The target is phenolic acid decarboxylase.

Target sequence: MENFIGSHMIYTYENGWEYEIYIKNDHTIDYRIHSGMVAGRWVRDQEVNIVKLTEGVYKVSWTEPTGTDVSLNFMPNEKRMHGIIFFPKWVHEHPEITVCYQNDHIDLMEESREKYETYPKYVVPEFAEITFLKNEGVDNEEVISKAPYEGMTDDIRAGRL

Starting minibinder: MSEVVEELRRLVDELAREAGWTDDERDQLLDLFLSAYERGADERYFEFAIRQLREAIEAARRR

Folding the sequences together gives this model.
């Protein structure tokens, strides 16, 4: 668990979606989405469940204020992960209202969940390659501290951020 | 930045028309994008947001 907590990762799904996660501590992540259906979204202080399933395999799971469920299995030593995302119907049909710094708009996310249809969910299971991995330490508020921008993942990989 | 705000308004208006959004839903979406401006987001964020809106409009037209 030591080397997993504090991990800052960028992973690219086989469908082309590029996501960034920071395992801030043993119960909290920050994340930022750079491409795909909800590109532009970023979130801090998402509460999660983290379990070491076996040596080198870590499961991170959570439910978002929108009602979206996420489960990720990371294999950092193999530079691979598998994720599954259960999008509410309304999120799949209207993803743009979730594309913000959600921490400032939790009420809107929760109101939308109550107002719009959840079922059937749109389910996306996919493998991804971990294309960036660095341990940034525990509780580092500077790792994911601003909105995504075009070219940001290149800057991160180059150490410019 | 008034040019970015005007473009955001046009794209949000177009999306609302294509997706059948109410006036309230349109206004909420615009407010989400404008709130990033007030947080000091720079031009690169807004270029990213404009591309996402154009993709959303295309998706709405296919439906």
């Amino acid at each position: 668990m030591e080397n997993f907590i504090g991990s800052h990762m960028i992973y690219t799904y086989e469908n082309g979606w590029e996501y960034e996660i920071y395992i801030k501590n043993d119960h909290t992540i920050d994340y930022r989405i750079h491409s795909g259906m909800v590109a532009g979204r970023w979130v801090r202080d998402q509460e999660v469940n983290i379990v070491k399933l076996t040596e080198g395999v870590y499961k991170v799971s959570w439910t978002e204020p929108t009602g979206t469920d996420v489960s990720l299995n990371f294999m950092p030593n193999e530079k691979r992960m598998h994720g599954i995302i259960f999008f509410p119907k309304w999120v799949h049909e209207h993803p743009e209202i979730t594309v913000c710094y959600q921490n400032d708009h939790i009420d809107l996310m929760e109101e939308s969940r109550e107002k719009y249809e959840t079922y059937p969910k749109y389910v996306v299971p996919e493998f991804a390659e971990i294309t960036f991995l660095k341990n940034e330490g525990v509780d580092n508020e500077e790792v994911i501290s601003k909105a995504p921008y075009e070219g940001m993942t290149d800057d991160i990989r180059a150490g410019r951020l | 930045m008034s040019e970015v705000v005007e473009e955001l308004r046009r794209l949000v208006d177009e999306l609302a028309r294509e997706a059948g959004w109410t006036d309230d839903e349109r206004d909420q979406l615009l407010d989400l994008f404008l709130s990033a401006y007030e947080r000091g987001a720079d031009e690169r964020y807004f270029e990213f947001a404009i591309r996402q809106l154009r993709e959303a409009i295309e998706a709405a037209r296919r439906r």

All structures here are predicted, and every change in binding is computed rather than measured.

The first mutant, Tyr45Pro with Arg63Tyr, scores far below the starting design. Binder Tyr45 rests against target Ala147, while the terminal Arg63 only grazes target Glu93. The mutant cannot be placed reliably, and proline plausibly both removes a ring contact and distorts helix 3.

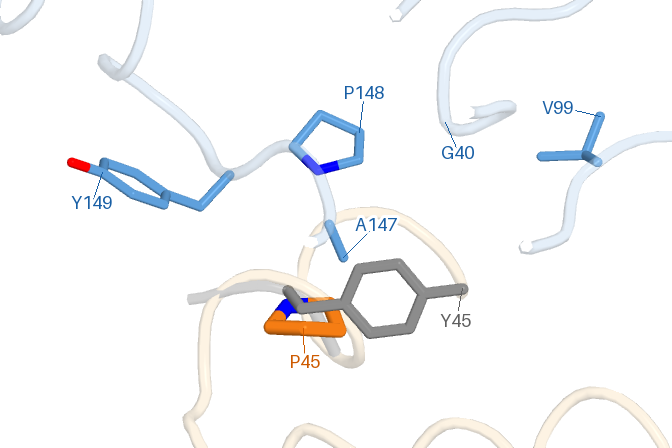
Tyr45Pro laid onto the earlier pose near target Ala147 and Pro148, with the old side chain gray, the new one orange and target residues blue. The close-ups each come from a single predicted structure, whose polar contacts are dashed; the discussion ignores those that don't recur across predictions.

Ser35Asn with Phe48Tyr is disfavored by the calculation. Binder Ser35 hydrogen-bonds to target His105, and Phe48 lies against target His34, Ala39 and Gly40. Both replacements need more room, but with no dependable pose the cause stays open.

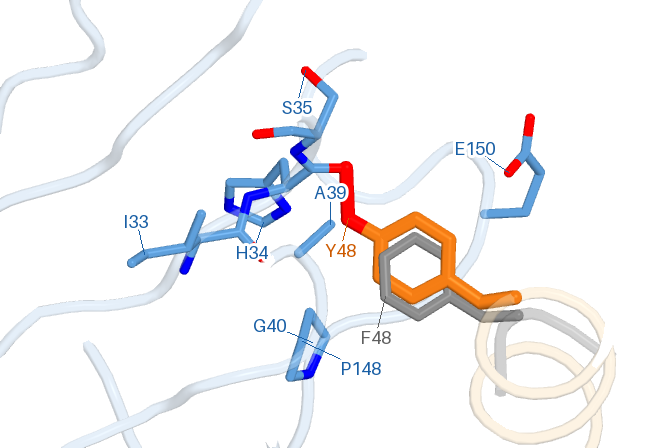
Phe48Tyr beside target His34, Ala39 and Gly40.

Leu32Phe with Tyr45Gln scores well below the start, and its placement is uncertain. Binder Leu32 nestles among target Ile97, Cys100, His105 and Leu108, where a ring may not fit, while glutamine takes the aromatic surface away from position 45.

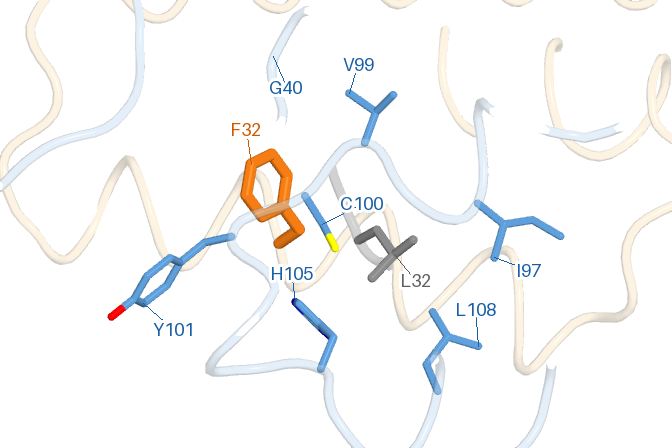
Leu32Phe among target Ile97, Cys100, His105 and Leu108.

Pairing Leu32Phe with Ala56Val is also strongly disfavored, with no trustworthy pose. Binder Ala56 only brushes target Glu96, so suspicion falls on the shared phenylalanine, although it is not tested alone.

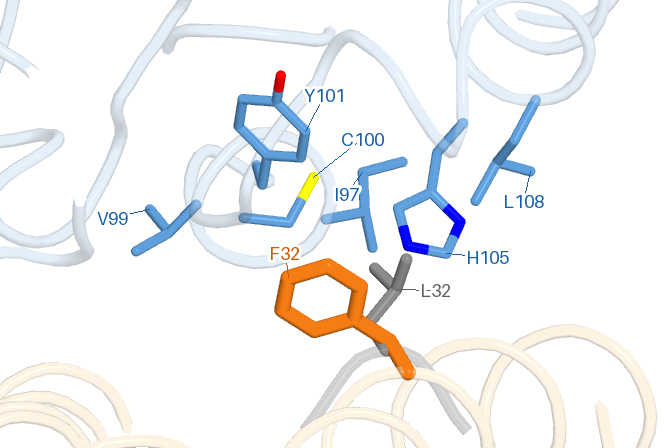
Leu32Phe laid onto the earlier pose near target Cys100 and His105.

The calculation heavily disfavors Arg44Met with Arg51Glu. Binder Arg44 leans on target Tyr149, and Arg51 forms a salt bridge with target Glu150. No clear pose emerges, but the charge reversal would be expected to turn that attraction into repulsion.

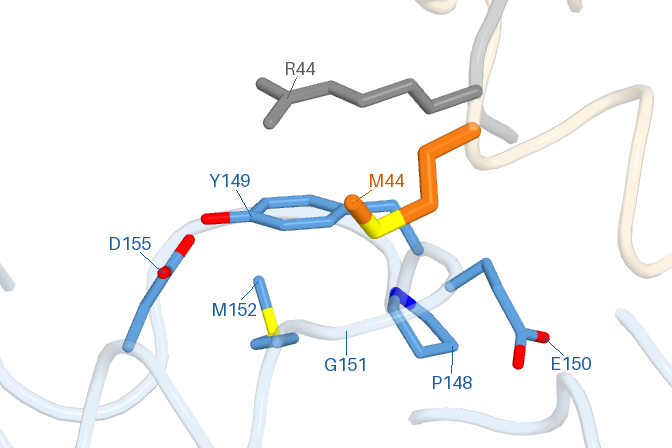
Arg44Met laid onto the earlier pose near target Tyr149 and Glu150.

Gln28Arg with Phe48Met scores above the start and becomes the running best. Where glutamine hardly reaches target Leu108, Arg28 lies along it and forms a salt bridge with target Glu111, despite the like charge of target Lys115 nearby. Binder Met48 makes lighter contact than the phenylalanine, and Gln52 gains a hydrogen bond to the backbone of target Ala39. The salt bridge is an attractive explanation, though either edit could contribute.

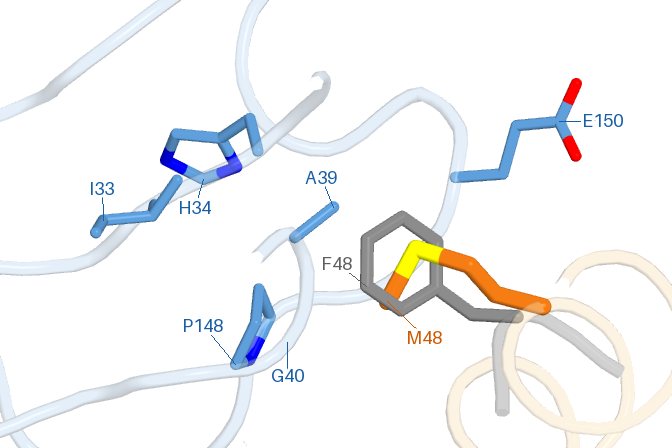
Phe48Met beside target His34, Gly40 and Pro148.

The mutant carrying Leu32Glu, Arg39Tyr and Gln52Phe scores below the running best. The binder moves to a different pose, with Tyr39 on target Phe86 and Phe52 against target Val57, Asn73, Met75 and His82. Putting a charge into the largely nonpolar site at position 32, and losing the Arg39 salt bridge to target Asp104, may undermine the original arrangement.

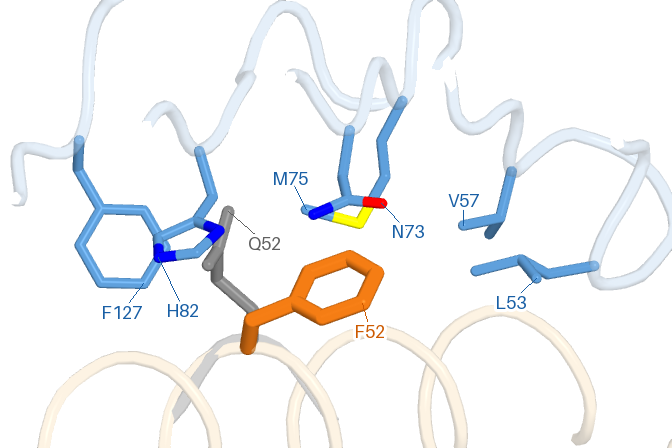
Gln52Phe near target Val57, Asn73, Met75 and His82, with the old binder laid onto the new pose.

Leu15Phe with Tyr45Phe is disfavored. Both rings keep their predecessors' partners, target Glu96 for position 15 and target Gly40, Ala147 and Pro148 for position 45. Binder Trp21 picks up target Ile97, but Gln52 lets go of target Ala39, an indirect loss that may matter.

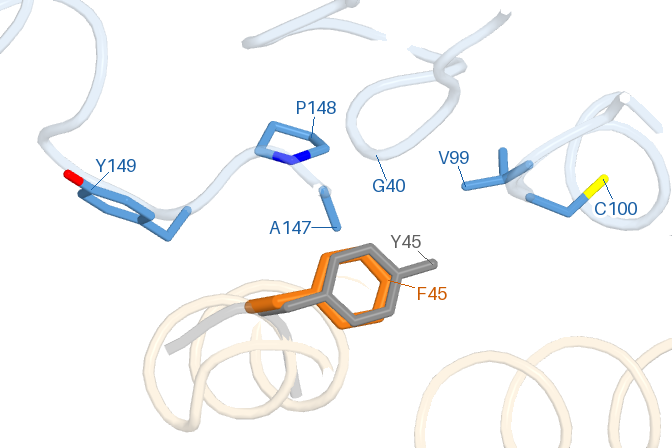
Tyr45Phe against target Gly40, Ala147 and Pro148.

Together, Glu25Arg, Arg28Gln and Met48Glu score far below the running best, and the pose is unresolved. The edits remove the glutamate that hydrogen-bonds to target Tyr116 and the arginine that pairs with target Glu111, and put an acid where nonpolar side chains have sat.

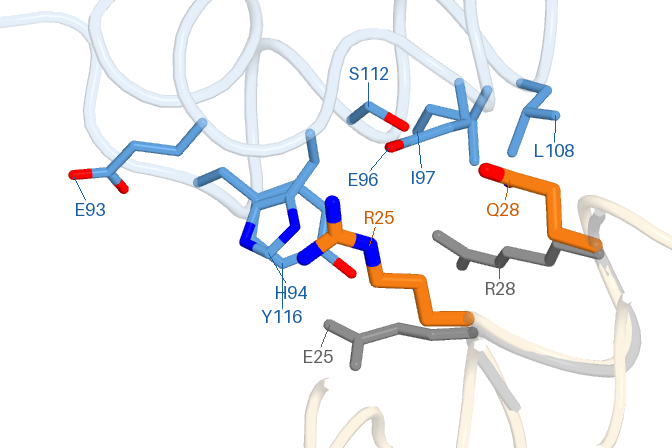
Arg28Gln and Glu25Arg laid onto the earlier pose near target Leu108 and Tyr116.

The calculation favors Ala19Arg with Phe33Tyr, and both edits are carried forward. Binder Ala19 has no persistent partner, whereas arginine reaches from helix 1 to form a salt bridge with target Glu96. Position 33 makes no lasting contact before or after, so the new charge pair is the likelier source of the gain.

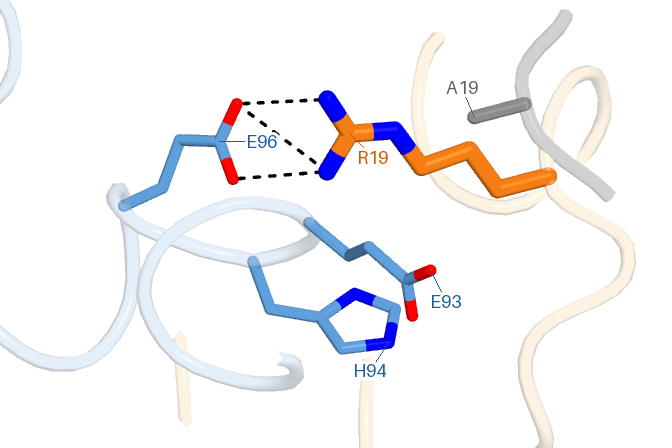
Ala19Arg near target His94 and Glu96.

Tyr45Trp, Met48Ile and Gln52Lys together score above that design, making a new running best. The larger Trp45 keeps target Ala147 and Pro148, extends to target Trp42 and Val99, and hydrogen-bonds to the backbone of target Gly40. Binder Ile48 touches target Tyr149 as well as Ala39, while Lys52 trades the backbone of target Ala39 for those of Gly36 and Met37, whose carbonyls suit its amino group. Binder Tyr33 now meets target Val99 and the Glu96 backbone, although Glu25, Leu29 and Leu32 give up some contacts. The credit belongs to the set of edits.

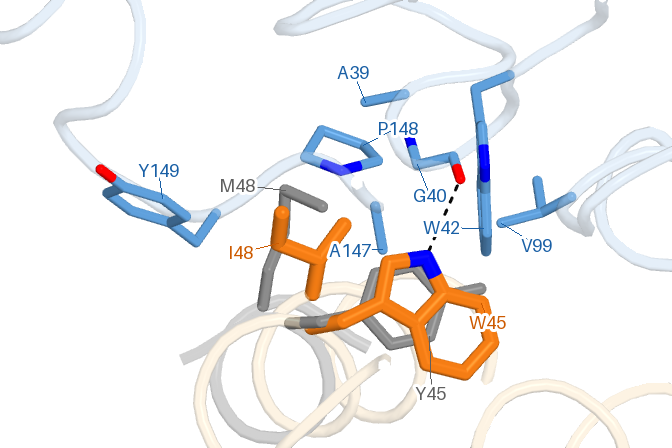
Tyr45Trp and Met48Ile among target Ala39, Gly40, Trp42 and Tyr149.

Arg39Tyr with Trp45Tyr is disfavored. Binder Tyr39 touches target Trp42 and Tyr101 and hydrogen-bonds to target Asp104 and the Ala147 backbone, but cannot form a salt bridge. Binder Tyr45 loses target Val99 and the bond to Gly40.

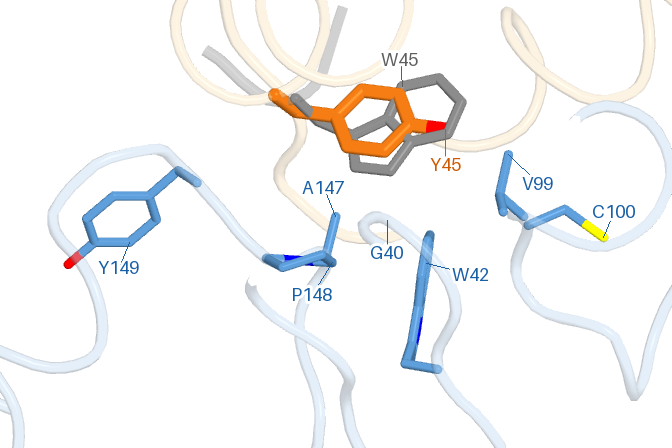
Trp45Tyr near target Gly40, Trp42 and Val99.

Asp24Glu with Arg39Tyr also scores below the running best. Binder position 24 stays clear of the target, which points toward the tyrosine. A neutral hydrogen bond again replaces the salt bridge to target Asp104, and binder Glu38 now sits near that acid, suggesting that this spot needs a positive charge.

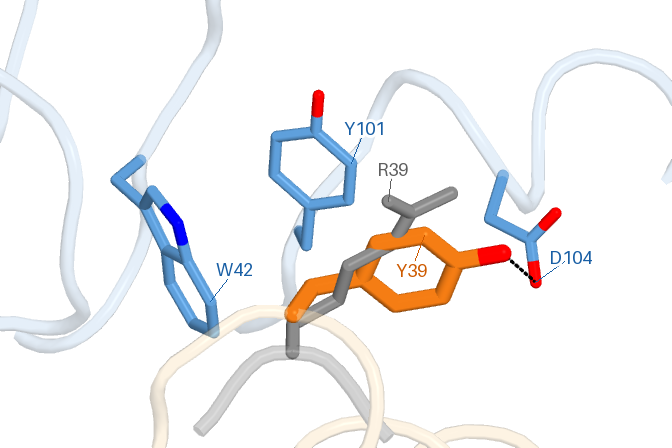
Arg39Tyr beside target Trp42, Tyr101 and Asp104.

Asp13Ala with Trp45Tyr scores far below the running best. Binder Tyr45 loses target Trp42 and hydrogen-bonds to the backbone of target Val99 instead of Gly40. Position 13 is away from the interface and other contacts are gained, so the contacts do not account for so large a drop.

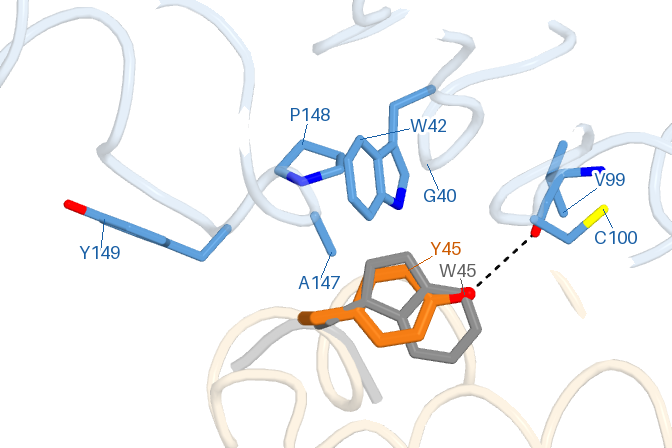
Trp45Tyr near target Gly40, Trp42, Val99 and Ala147.

Leu32Val with Ser35Ala scores about level with the running best, which stays in place. Binder Val32 still reaches target Cys100 and His105, while Ala35 gives up the hydrogen bond to His105. Both the extra length of leucine and the serine hydroxyl appear dispensable.

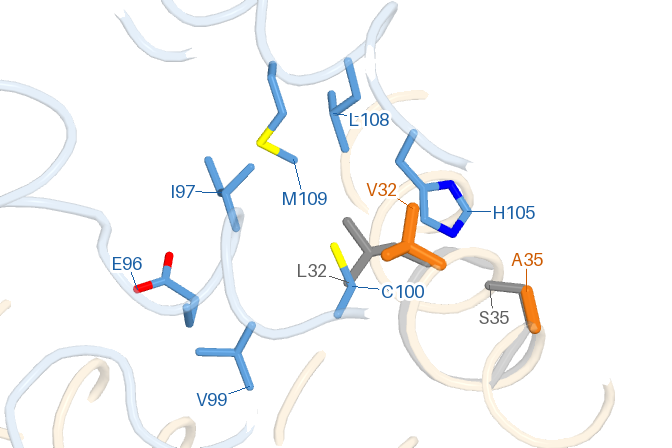
Leu32Val and Ser35Ala near target Cys100 and His105.

Arg28Val with Leu32Tyr is strongly disfavored, and the binder finds no reliable placement. Valine cannot form the salt bridge to target Glu111, and tyrosine puts another ring at binder position 32, which seems to accept shrinking more readily than enlargement.

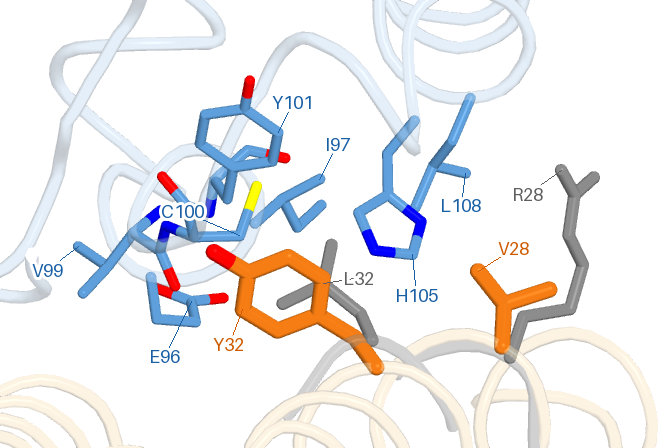
Leu32Tyr and Arg28Val laid onto the earlier pose near target Cys100, His105 and Leu108.

Ile48Thr with Lys52Ser scores below the running best. Binder Thr48 keeps target Ala39 but loses Tyr149, and Ser52 bonds to the Ala39 backbone instead of reaching Gly36 and Met37. The shorter side chains probably cover these target loops less well, despite added contacts from binder Leu29 and Leu32.

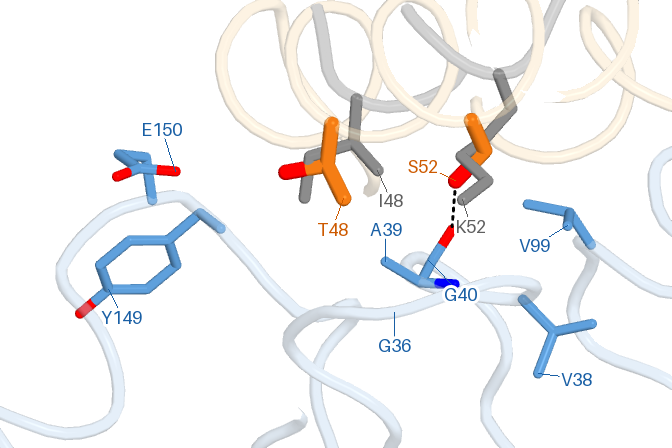
Lys52Ser and Ile48Thr near target Gly36, Ala39 and Tyr149.

The calculation strongly disfavors Glu25Arg with Arg39Ile. Binder Glu25, which in the running best pairs with target Lys115, becomes an arginine against target Tyr116. Binder Ile39 touches target Trp42 and Tyr101 but offers Asp104 nothing. Lost charge pairing is the likely cost, along with contacts shed by binder Trp21, Arg28 and Trp45.

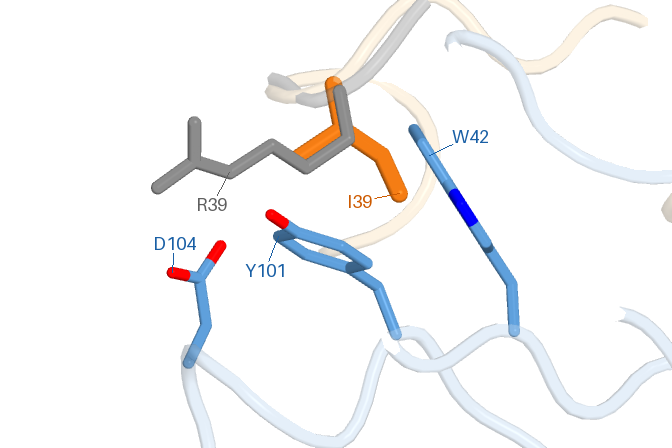
Arg39Ile beside target Trp42, Tyr101 and Asp104.

Leu32Ala, Tyr37Leu and Trp45Tyr together score on a par with the running best and are not kept. Even Ala32 reaches target Cys100 and His105, and position 37 stays off the interface. Binder Tyr45 retains target Trp42 and bonds to the Val99 backbone, while Trp21 gains a hydrogen bond to target Tyr116. Tyrosine can apparently stand in for tryptophan in some settings.

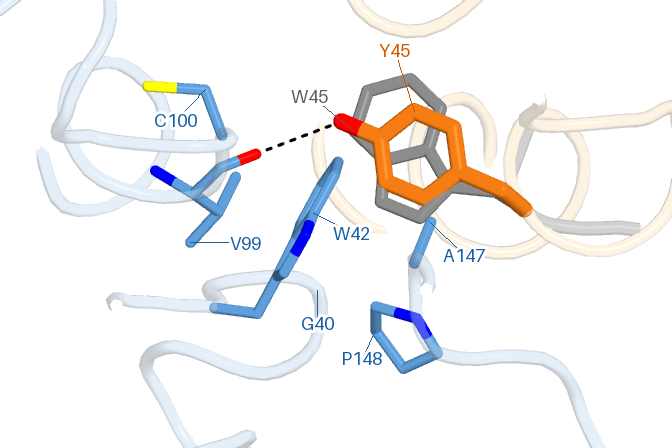
Trp45Tyr near target Trp42, Val99, Ala147 and Pro148.

The best design overall carries Ala19Arg, Gln28Arg, Phe33Tyr, Tyr45Trp, Phe48Ile and Gln52Lys. It scores far above the start, and its interface is predicted with confidence.

Final sequence: MSEVVEELRRLVDELARERGWTDDERDRLLDLYLSAYERGADERWFEIAIRKLREAIEAARRR

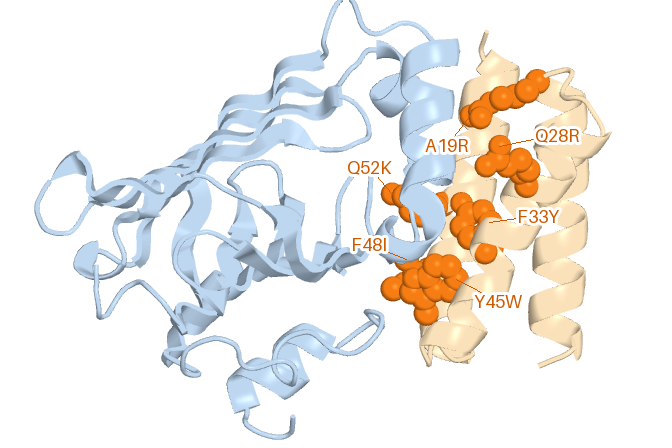
The final complex, with the target pale blue, the binder pale orange and side chains that differ from the start as orange spheres.

Against this target, the predictions favor matched charges around a closely fitting, largely nonpolar contact. Arginines at binder positions 19, 28, 39 and 51 answer target Glu96, Glu111, Asp104 and Glu150, and binder Glu25 answers target Lys115. They also favor a large aromatic at binder position 45, most dependably tryptophan, spanning target Gly40, Trp42, Val99, Ala147 and Pro148. Beside it, a nonpolar residue such as isoleucine suits position 48, and lysine at 52 reaches the backbone of target Gly36 and Met37. Binder position 32, facing target Cys100 and His105, accepts leucine, valine or alanine, and position 35 can do without its hydroxyl.

The changes to avoid, though all are seen only alongside other edits, are a ring or an acid at binder position 32, proline or glutamine at 45, polar replacements at 48, and anything that removes or reverses the charge pairs.